# Side-chain swaps in a minibinder designed against a Sutterellaceae thioesterase

The target was 4-hydroxybenzoyl-CoA thioesterase from Sutterellaceae, possibly a single domain of it: MPTPISQEFIWSARVYFEDTDAGGVVYHASYLKFFERARTEFLRSLGWSQNALLEMKTCAFVVSDLSIQFKRPAKLDDELEIRSTLKSLRRASFVFDQRAYKGETLMTAAEVRVVCIDPLKGVPTAIPSPIFETIEKLLLVNPNATE

The starting design was a 74-residue minibinder: GLREVVVVIPVVAPGGRPVEIPITVLMPEDQNTLHVRVYPRPTDDPNIQRFRVRVEADDGRVLADVPVEVRLPQ

Predicted structure:
Amino acid sequence: MPTPISQEFIWSARVYFEDTDAGGVVYHASYLKFFERARTEFLRSLGWSQNALLEMKTCAFVVSDLSIQFKRPAKLDDELEIRSTLKSLRRASFVFDQRAYKGETLMTAAEVRVVCIDPLKGVPTAIPSPIFETIEKLLLVNPNATE
Amino acid sequence: GLREVVVVIPVVAPGGRPVEIPITVLMPEDQNTLHVRVYPRPTDDPNIQRFRVRVEADDGRVLADVPVEVRLPQ
């Protein structure tokens, strides 16, 4: 049995004025944007820049399922560490587990399913092989990935 | 009590820029968890993407269930 290499991808964000209401409390929507940026950078770290993803003309990547739990409010000037892992892979979708931390305090947690969609028919379509294979390799070395 | 939450769903279309779909829901005061499901829908216009978005509280209460149409920039 291989030794698990459970690596969280870590991306950090400073909370700016634009991320908060007048009282300096982070908008719920801002967490979704932080999580999206973290996913973008995770895919980039695997070799999939935004430009590379745009070259895929037969597939739109869409969030199909999102579960998000707001536990504690972050505030202006906090530094949040967004910790992301890949949980599962299917023919047309893959799942992120994402958590926003202030220090060791969990602020918000999300599970996000991304589906590859035929942009005209609106139905799931197979993830392009290069991306599928990249994710598959990561999940083979992560024994905690469950469905 | 209810509190307003905006859920923002990013979509990356082939050859286009990401667009965001904001959905405002009224979240019950005793809940801290949202479940969002996005159902893509067919289109015969490559400049338009269609979805149906459903938002539920953790107790199963439906907070939104709406069709969404996004016109992509040229």
């Amino acid at each position: 049995m291989p030794t698990p290499i459970s690596q969280e991808f870590i991306w950090s964000a400073r909370v700016y004025f634009e991320d908060t209401d007048a009282g300096g409390v982070v908008y719920h929507a801002s967490y979704l944007k932080f999580f999206e940026r973290a996913r973008t950078e995770f895919l980039r770290s695997l070799g999939w820049s935004q430009n590379a993803l745009l070259e895929m003309k037969t597939c739109a990547f869409v969030v199909s399922d999102l579960s998000i739990q707001f536990k504690r409010p972050a505030k202006l000037d906090d530094e949040l560490e967004i910790r992301s892992t890949l949980k599962s892979l299917r023919r047309a979708s893959f799942v992120f587990d994402q958590r926003a931390y202030k220090g060791e305090t969990l602020m918000t947690a999300a599970e996000v399913r991304v589906v590859c969609i035929d942009p005209l028919k609106g139905v799931p379509t197979a993830i392009p092989s290069p991306i599928f294979e990249t994710i598959e390799k990561l999940l083979l070395v992560n024994p905690n990935a469950t469905e | 009590g209810l509190r307003e939450v905006v859920v923002v769903i990013p979509v990356v279309a082939p050859g286009g820029r990401p667009v965001e779909i904001p959905i405002t829901v009224l979240m019950p005061e005793d809940q801290n968890t949202l479940h969002v499901r996005v159902y893509p829908r067919p289109t015969d216009d490559p400049n338009i993407q269609r979805f149906r978005v459903r938002v539920e509280a953790d107790d199963g209460r439906v907070l939104a269930d709406v069709p969404v149409e996004v016109r992509l920039p040229q």

All structures and binding effects described here were inferred by computation, and none was observed experimentally.

The site comprised a helical face of the target (His28 to Glu36), a strand (Ala60 to Phe70), and a patch running from Ile117 through a loop to Gly122. The binder's first strand lay against the helix and reached target Phe61 and Val62. Its third strand formed backbone hydrogen bonds with target Ser64, Leu66 and Ile68, and the following loop met target Leu120. Each mutant carried swaps in the binder and was compared with the current lead, initially the starting design.

## 1. Mutant p.Pro40Arg

The swap p.Pro40Arg was predicted to be neutral and was not retained. In the binder's third strand, Pro40 had rested against target Ile117 and Gly122. Arginine kept the Ile117 contact and hydrogen-bonded to the Gly122 backbone. Elsewhere, binder Val12 gained contact with target Val62, while binder Pro10, Pro14 and Val38 lost contact with target Glu36, Ala60 and Val63, respectively. Gains and losses may have cancelled.

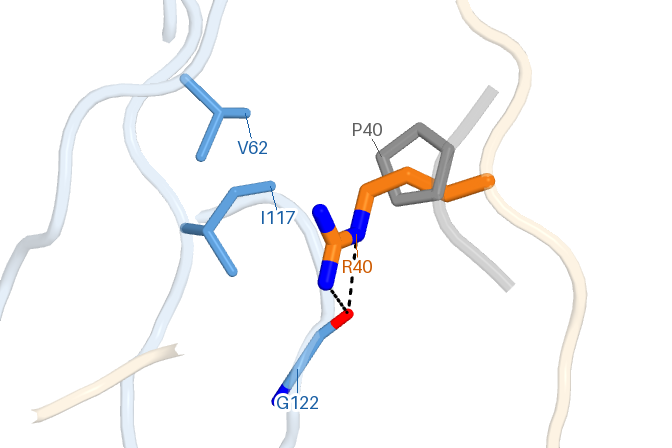
The p.Pro40Arg swap with target Val62, Ile117 and Gly122, showing the old side chain in gray, the new one in orange and target residues in blue. Only one of the repeated predictions is pictured each time, with dashes for its possible hydrogen bonds; the description keeps to bonds found in a majority of the models.

## 2. Mutant p.Arg37Lys

With p.Arg37Lys, the design ranked about the same, and the lead was unchanged. Both side chains only grazed target Ser64 and Asp65 from the third strand, although binder Asn32 gained a hydrogen bond to the target Phe70 backbone. Exchanging one long cation for another apparently mattered little here.

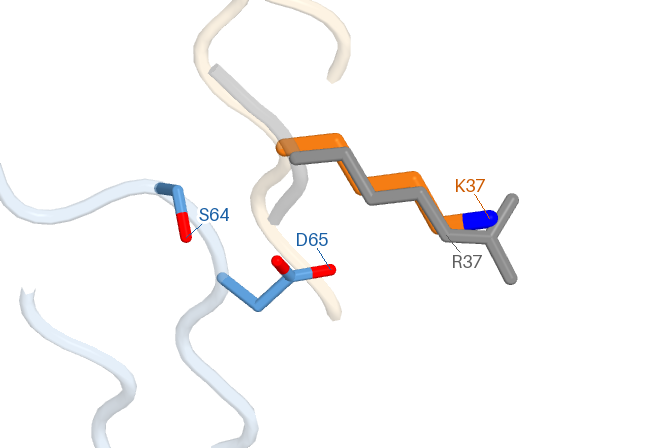
The p.Arg37Lys swap beside target Ser64 and Asp65.

## 3. Mutant p.Val8Ile with p.Pro40Ile

Combining p.Val8Ile and p.Pro40Ile made the modelled interface deteriorate, and the pair was discarded. Val8, in the first strand, had lightly touched target Ala29 and Leu32, while Pro40 had met target Ile117 and Gly122. The mutant could not be placed reliably, so its contacts offered no explanation, and neither swap could be singled out.

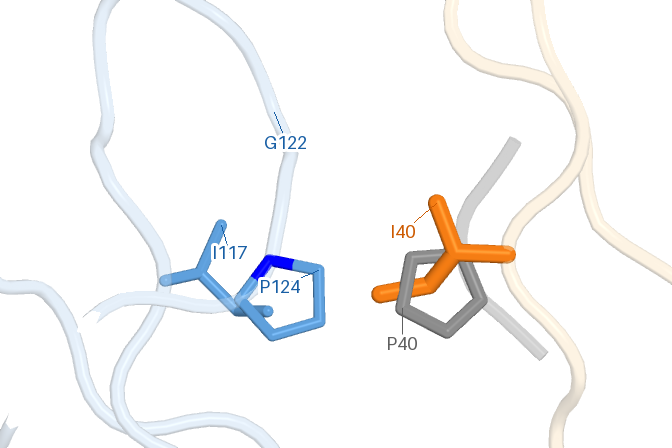
The p.Pro40Ile swap with target Ile117, Gly122 and Pro124.

## 4. Mutant p.Val8Pro with p.Arg37Pro

The mutant carrying p.Val8Pro and p.Arg37Pro ranked far worse and was rejected. Val8 had only brushed target Ala29 and Leu32, and Arg37 target Ser64 and Asp65, yet no dependable binding mode remained. Proline lacks an amide hydrogen and restricts the backbone, so either swap may have distorted a strand that the interface needed.

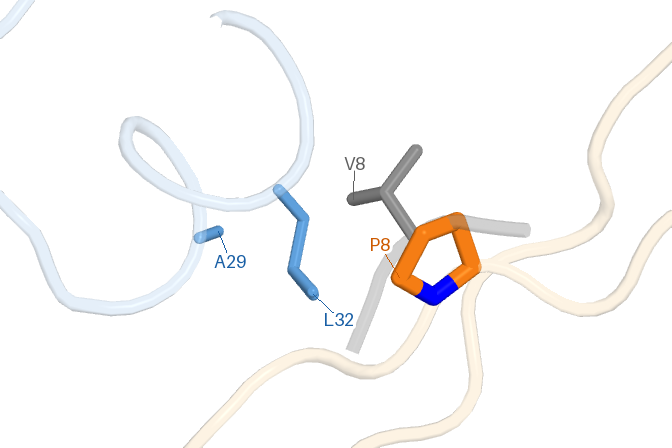
The p.Val8Pro swap near target Ala29 and Leu32.

## 5. Mutant p.Glu20Met

Introducing p.Glu20Met left the modelled interaction essentially unchanged, and glutamate was kept. Glu20, in the second strand, had formed a salt bridge with target Lys33, whereas methionine made no persistent target contact. The bridge therefore seemed dispensable, as is common for ion pairs competing with water.

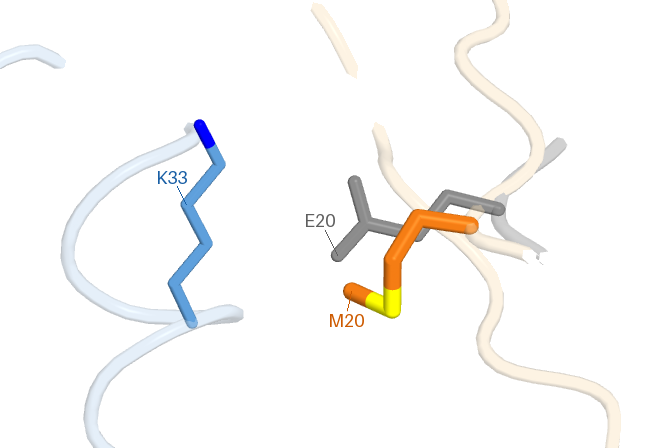
The p.Glu20Met swap opposite target Lys33.

## 6. Mutant p.Glu20Arg

The swap p.Glu20Arg was predicted to be strongly deleterious and was dropped. The lead's salt bridge to target Lys33 gave way to a complex of uncertain geometry. Since uncharged methionine had been tolerated, repulsion between arginine and Lys33 was a likelier cause than loss of the bridge itself.

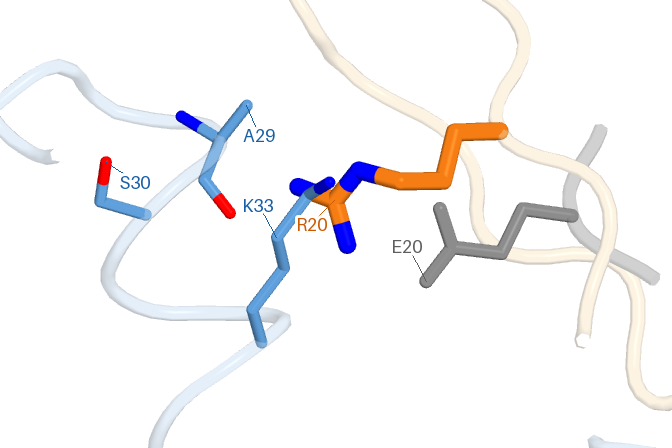
The p.Glu20Arg variant laid onto the earlier design's pose, with target Ala29, Ser30 and Lys33.

## 7. Mutant p.Pro42Lys

The p.Pro42Lys mutant ranked level with the current lead and did not replace it. In the loop after the third strand, Pro42 had skimmed target Leu120, Lys121 and Gly122, and lysine skimmed only Lys121. This position was probably peripheral enough to accept even a like charge.

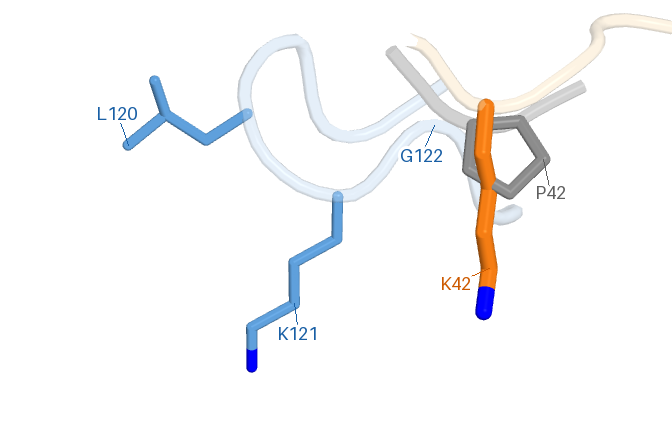
The p.Pro42Lys swap beside target Leu120, Lys121 and Gly122.

## 8. Mutant p.Val36Glu

With p.Val36Glu, the modelled interaction became much weaker, and the swap was set aside. Binder Val36, in the third strand, had engaged target Leu66 through both backbone hydrogen bonding and side-chain contact. The mutant had no trustworthy placement. Valine suits strands and nonpolar neighbours, whereas glutamate would presumably have forced a charge against leucine.

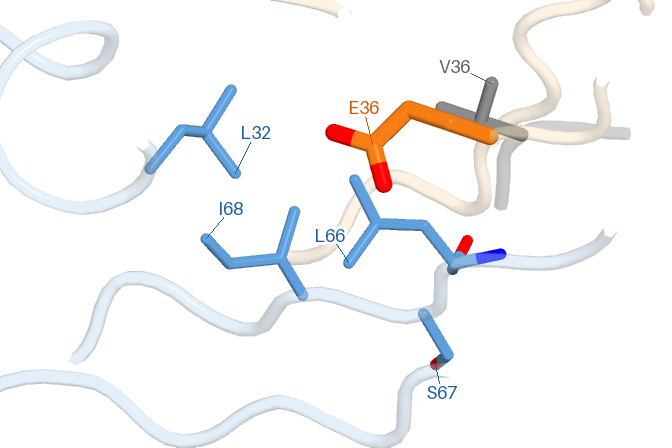
The p.Val36Glu variant laid onto the earlier design's pose, with target Leu32, Leu66, Ser67 and Ile68.

## 9. Mutant p.Leu34Ser

The modelled interface deteriorated sharply with p.Leu34Ser, which was not kept. Leu34, also in the third strand, had formed a backbone hydrogen bond with target Ile68 and leaned against target Phe70. With serine, the binder's position became uncertain. A short, polar side chain probably could not cover this hydrophobic surface.

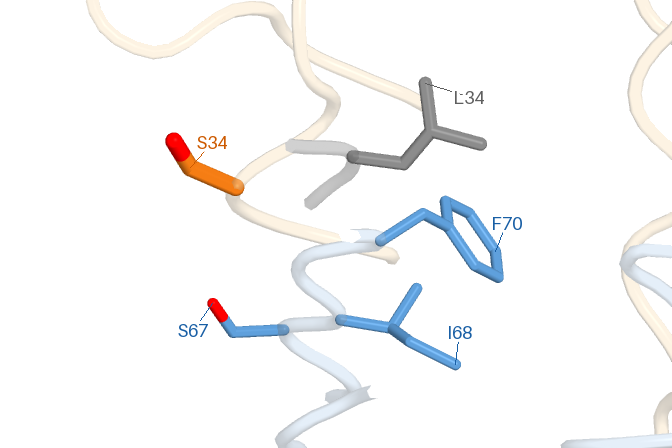
The p.Leu34Ser variant laid onto the earlier design's pose, with target Ser67, Ile68 and Phe70.

## 10. Mutant p.Leu34Ile with p.Gln49Arg

Together, p.Leu34Ile and p.Gln49Arg were predicted to be neutral, so the lead stood. Isoleucine preserved the backbone bond to target Ile68 and shifted its side-chain contact from Phe70 to Ile68. In the fourth strand, Gln49 had scarcely reached target Ala60 and Pro119, while arginine lay against Pro119. Binder Pro14 lost contact with target Ala60. Retaining nonpolar bulk at position 34 may have been sufficient there.

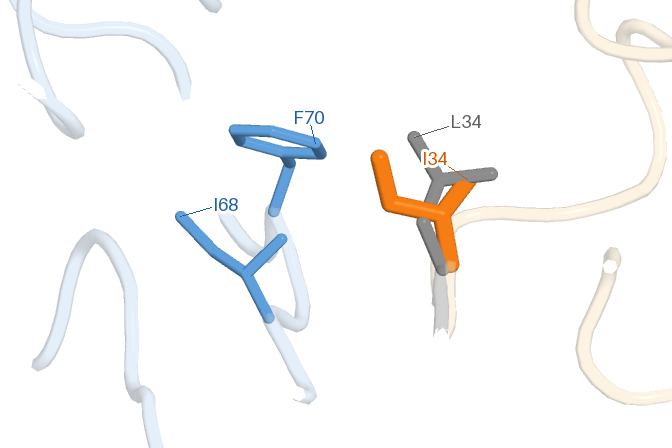
The p.Leu34Ile swap with target Ile68 and Phe70.

## 11. Mutant p.Asn32Pro with p.Arg41Tyr

The pairing of p.Asn32Pro with p.Arg41Tyr ranked far worse and was abandoned. These loop residues flanked the third strand: Asn32 had made a backbone hydrogen bond with target Phe70, and Arg41 had faintly touched target Lys121 and Gly122. No reliable arrangement emerged, leaving the cause unresolved.

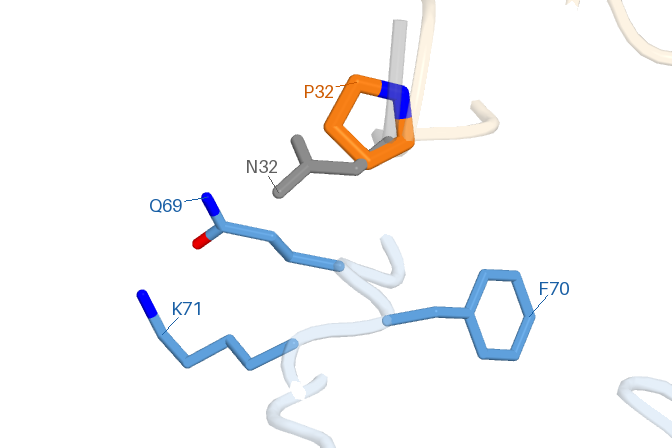
The p.Asn32Pro swap with target Gln69, Phe70 and Lys71.

## 12. Mutant p.Pro10Phe

With p.Pro10Phe, the modelled interface improved greatly, and this mutant became the current lead. In the first strand, Pro10 had contacted only target Glu36. Phenylalanine spread across target Leu32, Lys33 and Glu36, plausibly burying the leucine and the aliphatic stems of the charged residues. Removing proline also restored an amide hydrogen and may have regularised the strand.

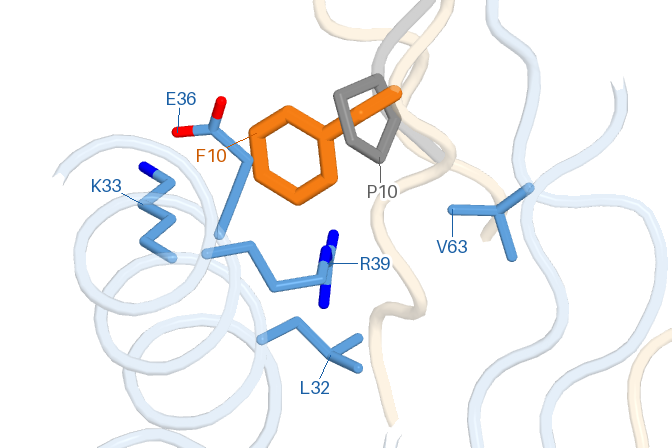
The p.Pro10Phe swap with target Leu32, Lys33, Glu36, Arg39 and Val63.

## 13. Mutant p.Pro18Arg

The swap p.Pro18Arg was predicted to be beneficial and joined Phe10 in the lead. Neither proline nor arginine held a consistent target contact from this second-strand position, so the contacts did not explain the gain. Attraction to nearby target Glu36, or a more favorable strand backbone, remained possible.

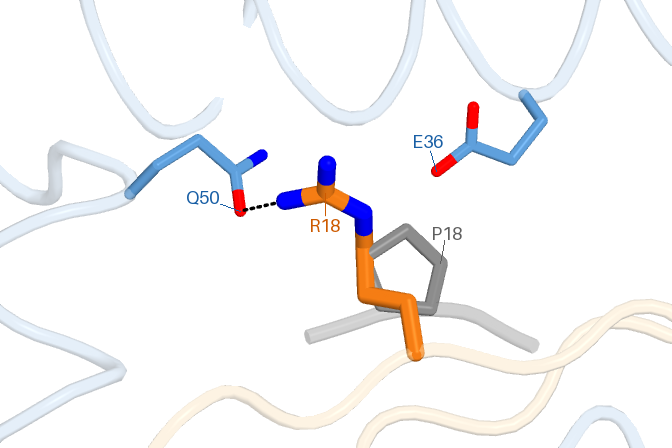
The p.Pro18Arg swap with target Glu36 and Gln50.

## 14. Mutant p.Val8Leu with p.Leu34Gln

The modelled interaction grew weaker with p.Val8Leu and p.Leu34Gln, and neither was carried forward. Val8 had rested on target Ala29; leucine also reached target Leu32 and Lys33, but binder Val7 lost its contact with Leu32. Gln34 retained leucine's backbone bond to target Ile68 and its contact with Phe70. Crowding at the helix or a polar amide against Phe70 could have been responsible, but the swaps were not separated.

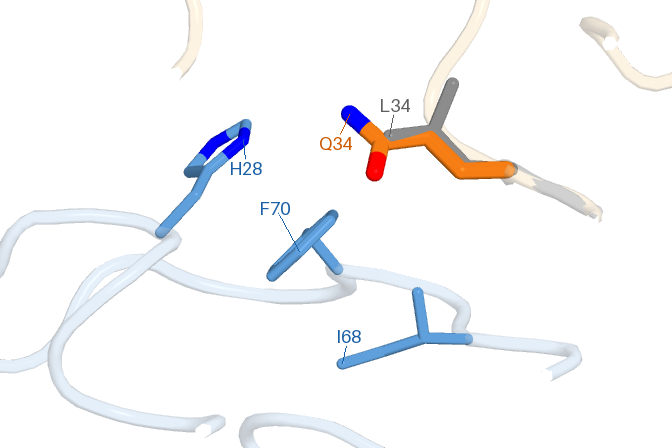
The p.Leu34Gln swap with target His28, Ile68 and Phe70.

## 15. Mutant p.Leu34Ile

Alone, p.Leu34Ile ranked about the same as the current lead, which kept leucine. Isoleucine maintained the backbone bond to target Ile68 and the contact with Phe70, and added side-chain contact with Ile68. The position appeared to need hydrophobic bulk without much preference for its branching.

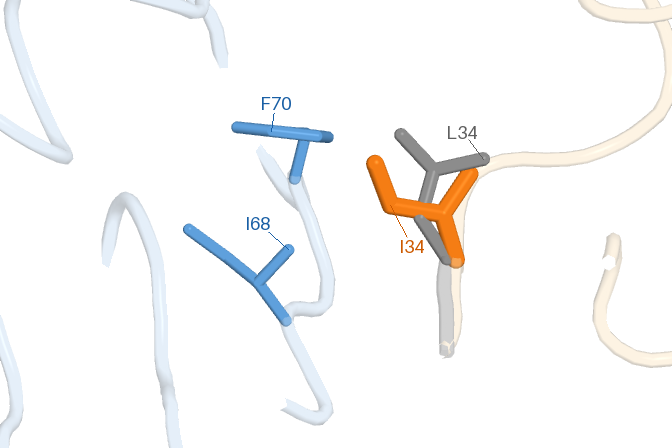
The p.Leu34Ile swap against target Ile68 and Phe70.

## 16. Mutant p.Asn32Pro

By itself, p.Asn32Pro was predicted to be deleterious and was rejected. The backbone hydrogen bond to target Phe70 survived, and binder Met27 gained contact with that residue, so the contacts did not account for the decline. Proline may have strained the loop entering the third strand.

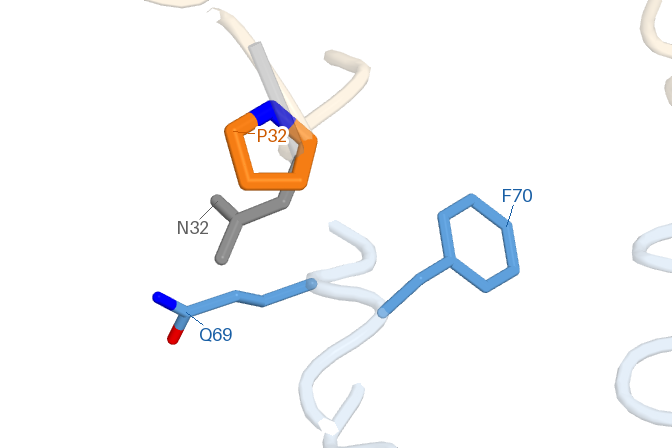
The p.Asn32Pro swap beside target Gln69 and Phe70.

## 17. Mutant p.Arg41Asn with p.Asp45Lys

The mutant with p.Arg41Asn and p.Asp45Lys ranked worse, leaving the lead in place. Arg41 had grazed target Lys121 and Gly122, and Asp45 target Leu120; neither new loop residue kept a steady contact. Binder Arg3 gained a hydrogen bond to target His28, but binder Val11 and Pro14 lost contact with target Val62 and Lys57, respectively, and binder Val12 lost its backbone bond to target Phe61. The pair may have shifted the binder enough to loosen its first strand.

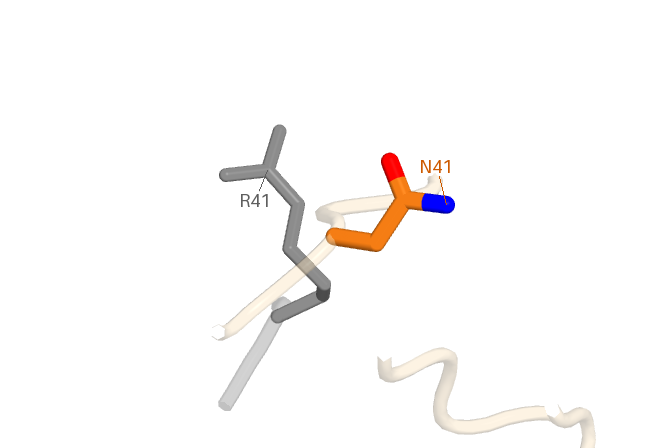
The p.Arg41Asn swap, with no target residue close enough to be drawn.

## 18. Mutant p.Val12Ile with p.Thr43Ser

The modelled interaction became stronger with p.Val12Ile and p.Thr43Ser, and both entered the lead. Ile12, in the first strand, kept the backbone bond to target Phe61. Ser43 kept the loop's backbone bond to target Leu120 but lost threonine's side-chain contact with it, and binder Pro14 lost contact with target Lys57. These changes did not explain the improvement, and neither swap could be credited alone.

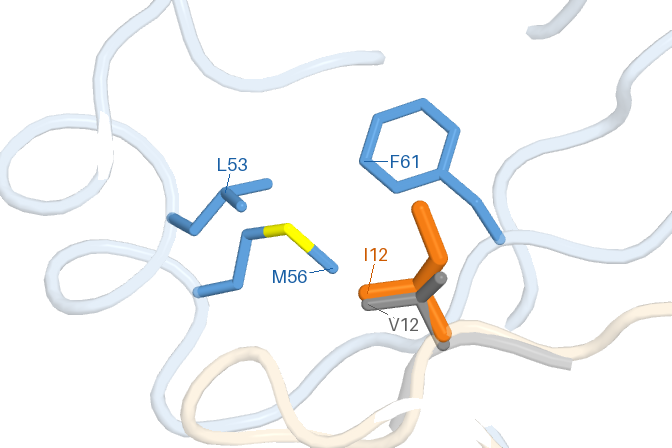
The p.Val12Ile swap with target Leu53, Met56 and Phe61.

## The final design and the preferences of the site

The best design carried p.Pro10Phe, p.Val12Ile, p.Pro18Arg and p.Thr43Ser: GLREVVVVIFVIAPGGRRVEIPITVLMPEDQNTLHVRVYPRPSDDPNIQRFRVRVEADDGRVLADVPVEVRLPQ

It ranked far better than the start, and its interface was predicted with confidence. In this model, binder Phe10 also made a backbone hydrogen bond with target Val63, and binder Arg18 formed a salt bridge with target Glu36, offering possible further reasons for their benefit.

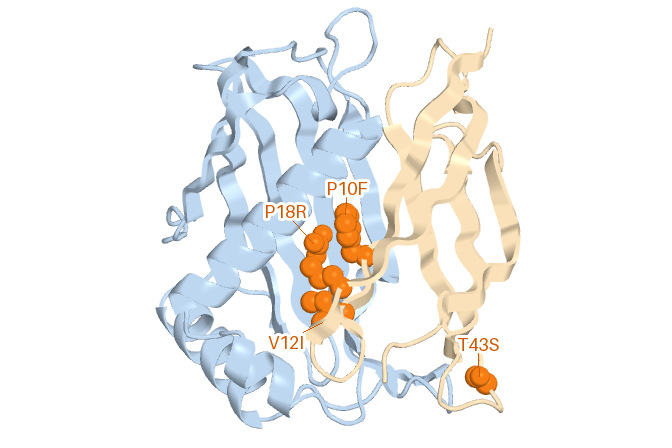
The whole final complex, with the target in pale blue, the binder in pale orange and side chains differing from the start as orange spheres.

The predictions favored a binder that paired its backbone with the target strand between Phe61 and Phe70 and covered the adjacent nonpolar surfaces. They favored phenylalanine at binder position 10 against target Leu32, Lys33 and Glu36, valine at 36 against target Leu66, and leucine or isoleucine at 34 against target Phe70. Arginine was preferred to proline at binder position 18, and Ile12 with Ser43 was favored as a pair. Binder positions 37, 40 and 42 tolerated lysine, arginine and lysine, respectively, without gain, and position 20 accepted glutamate or methionine.

The predictions argued against arginine at binder position 20 facing target Lys33, glutamate at 36, serine at 34 and proline at 32. On evidence from paired swaps only, they also discouraged new prolines within the contacting strands and changes to Val8 or Arg41.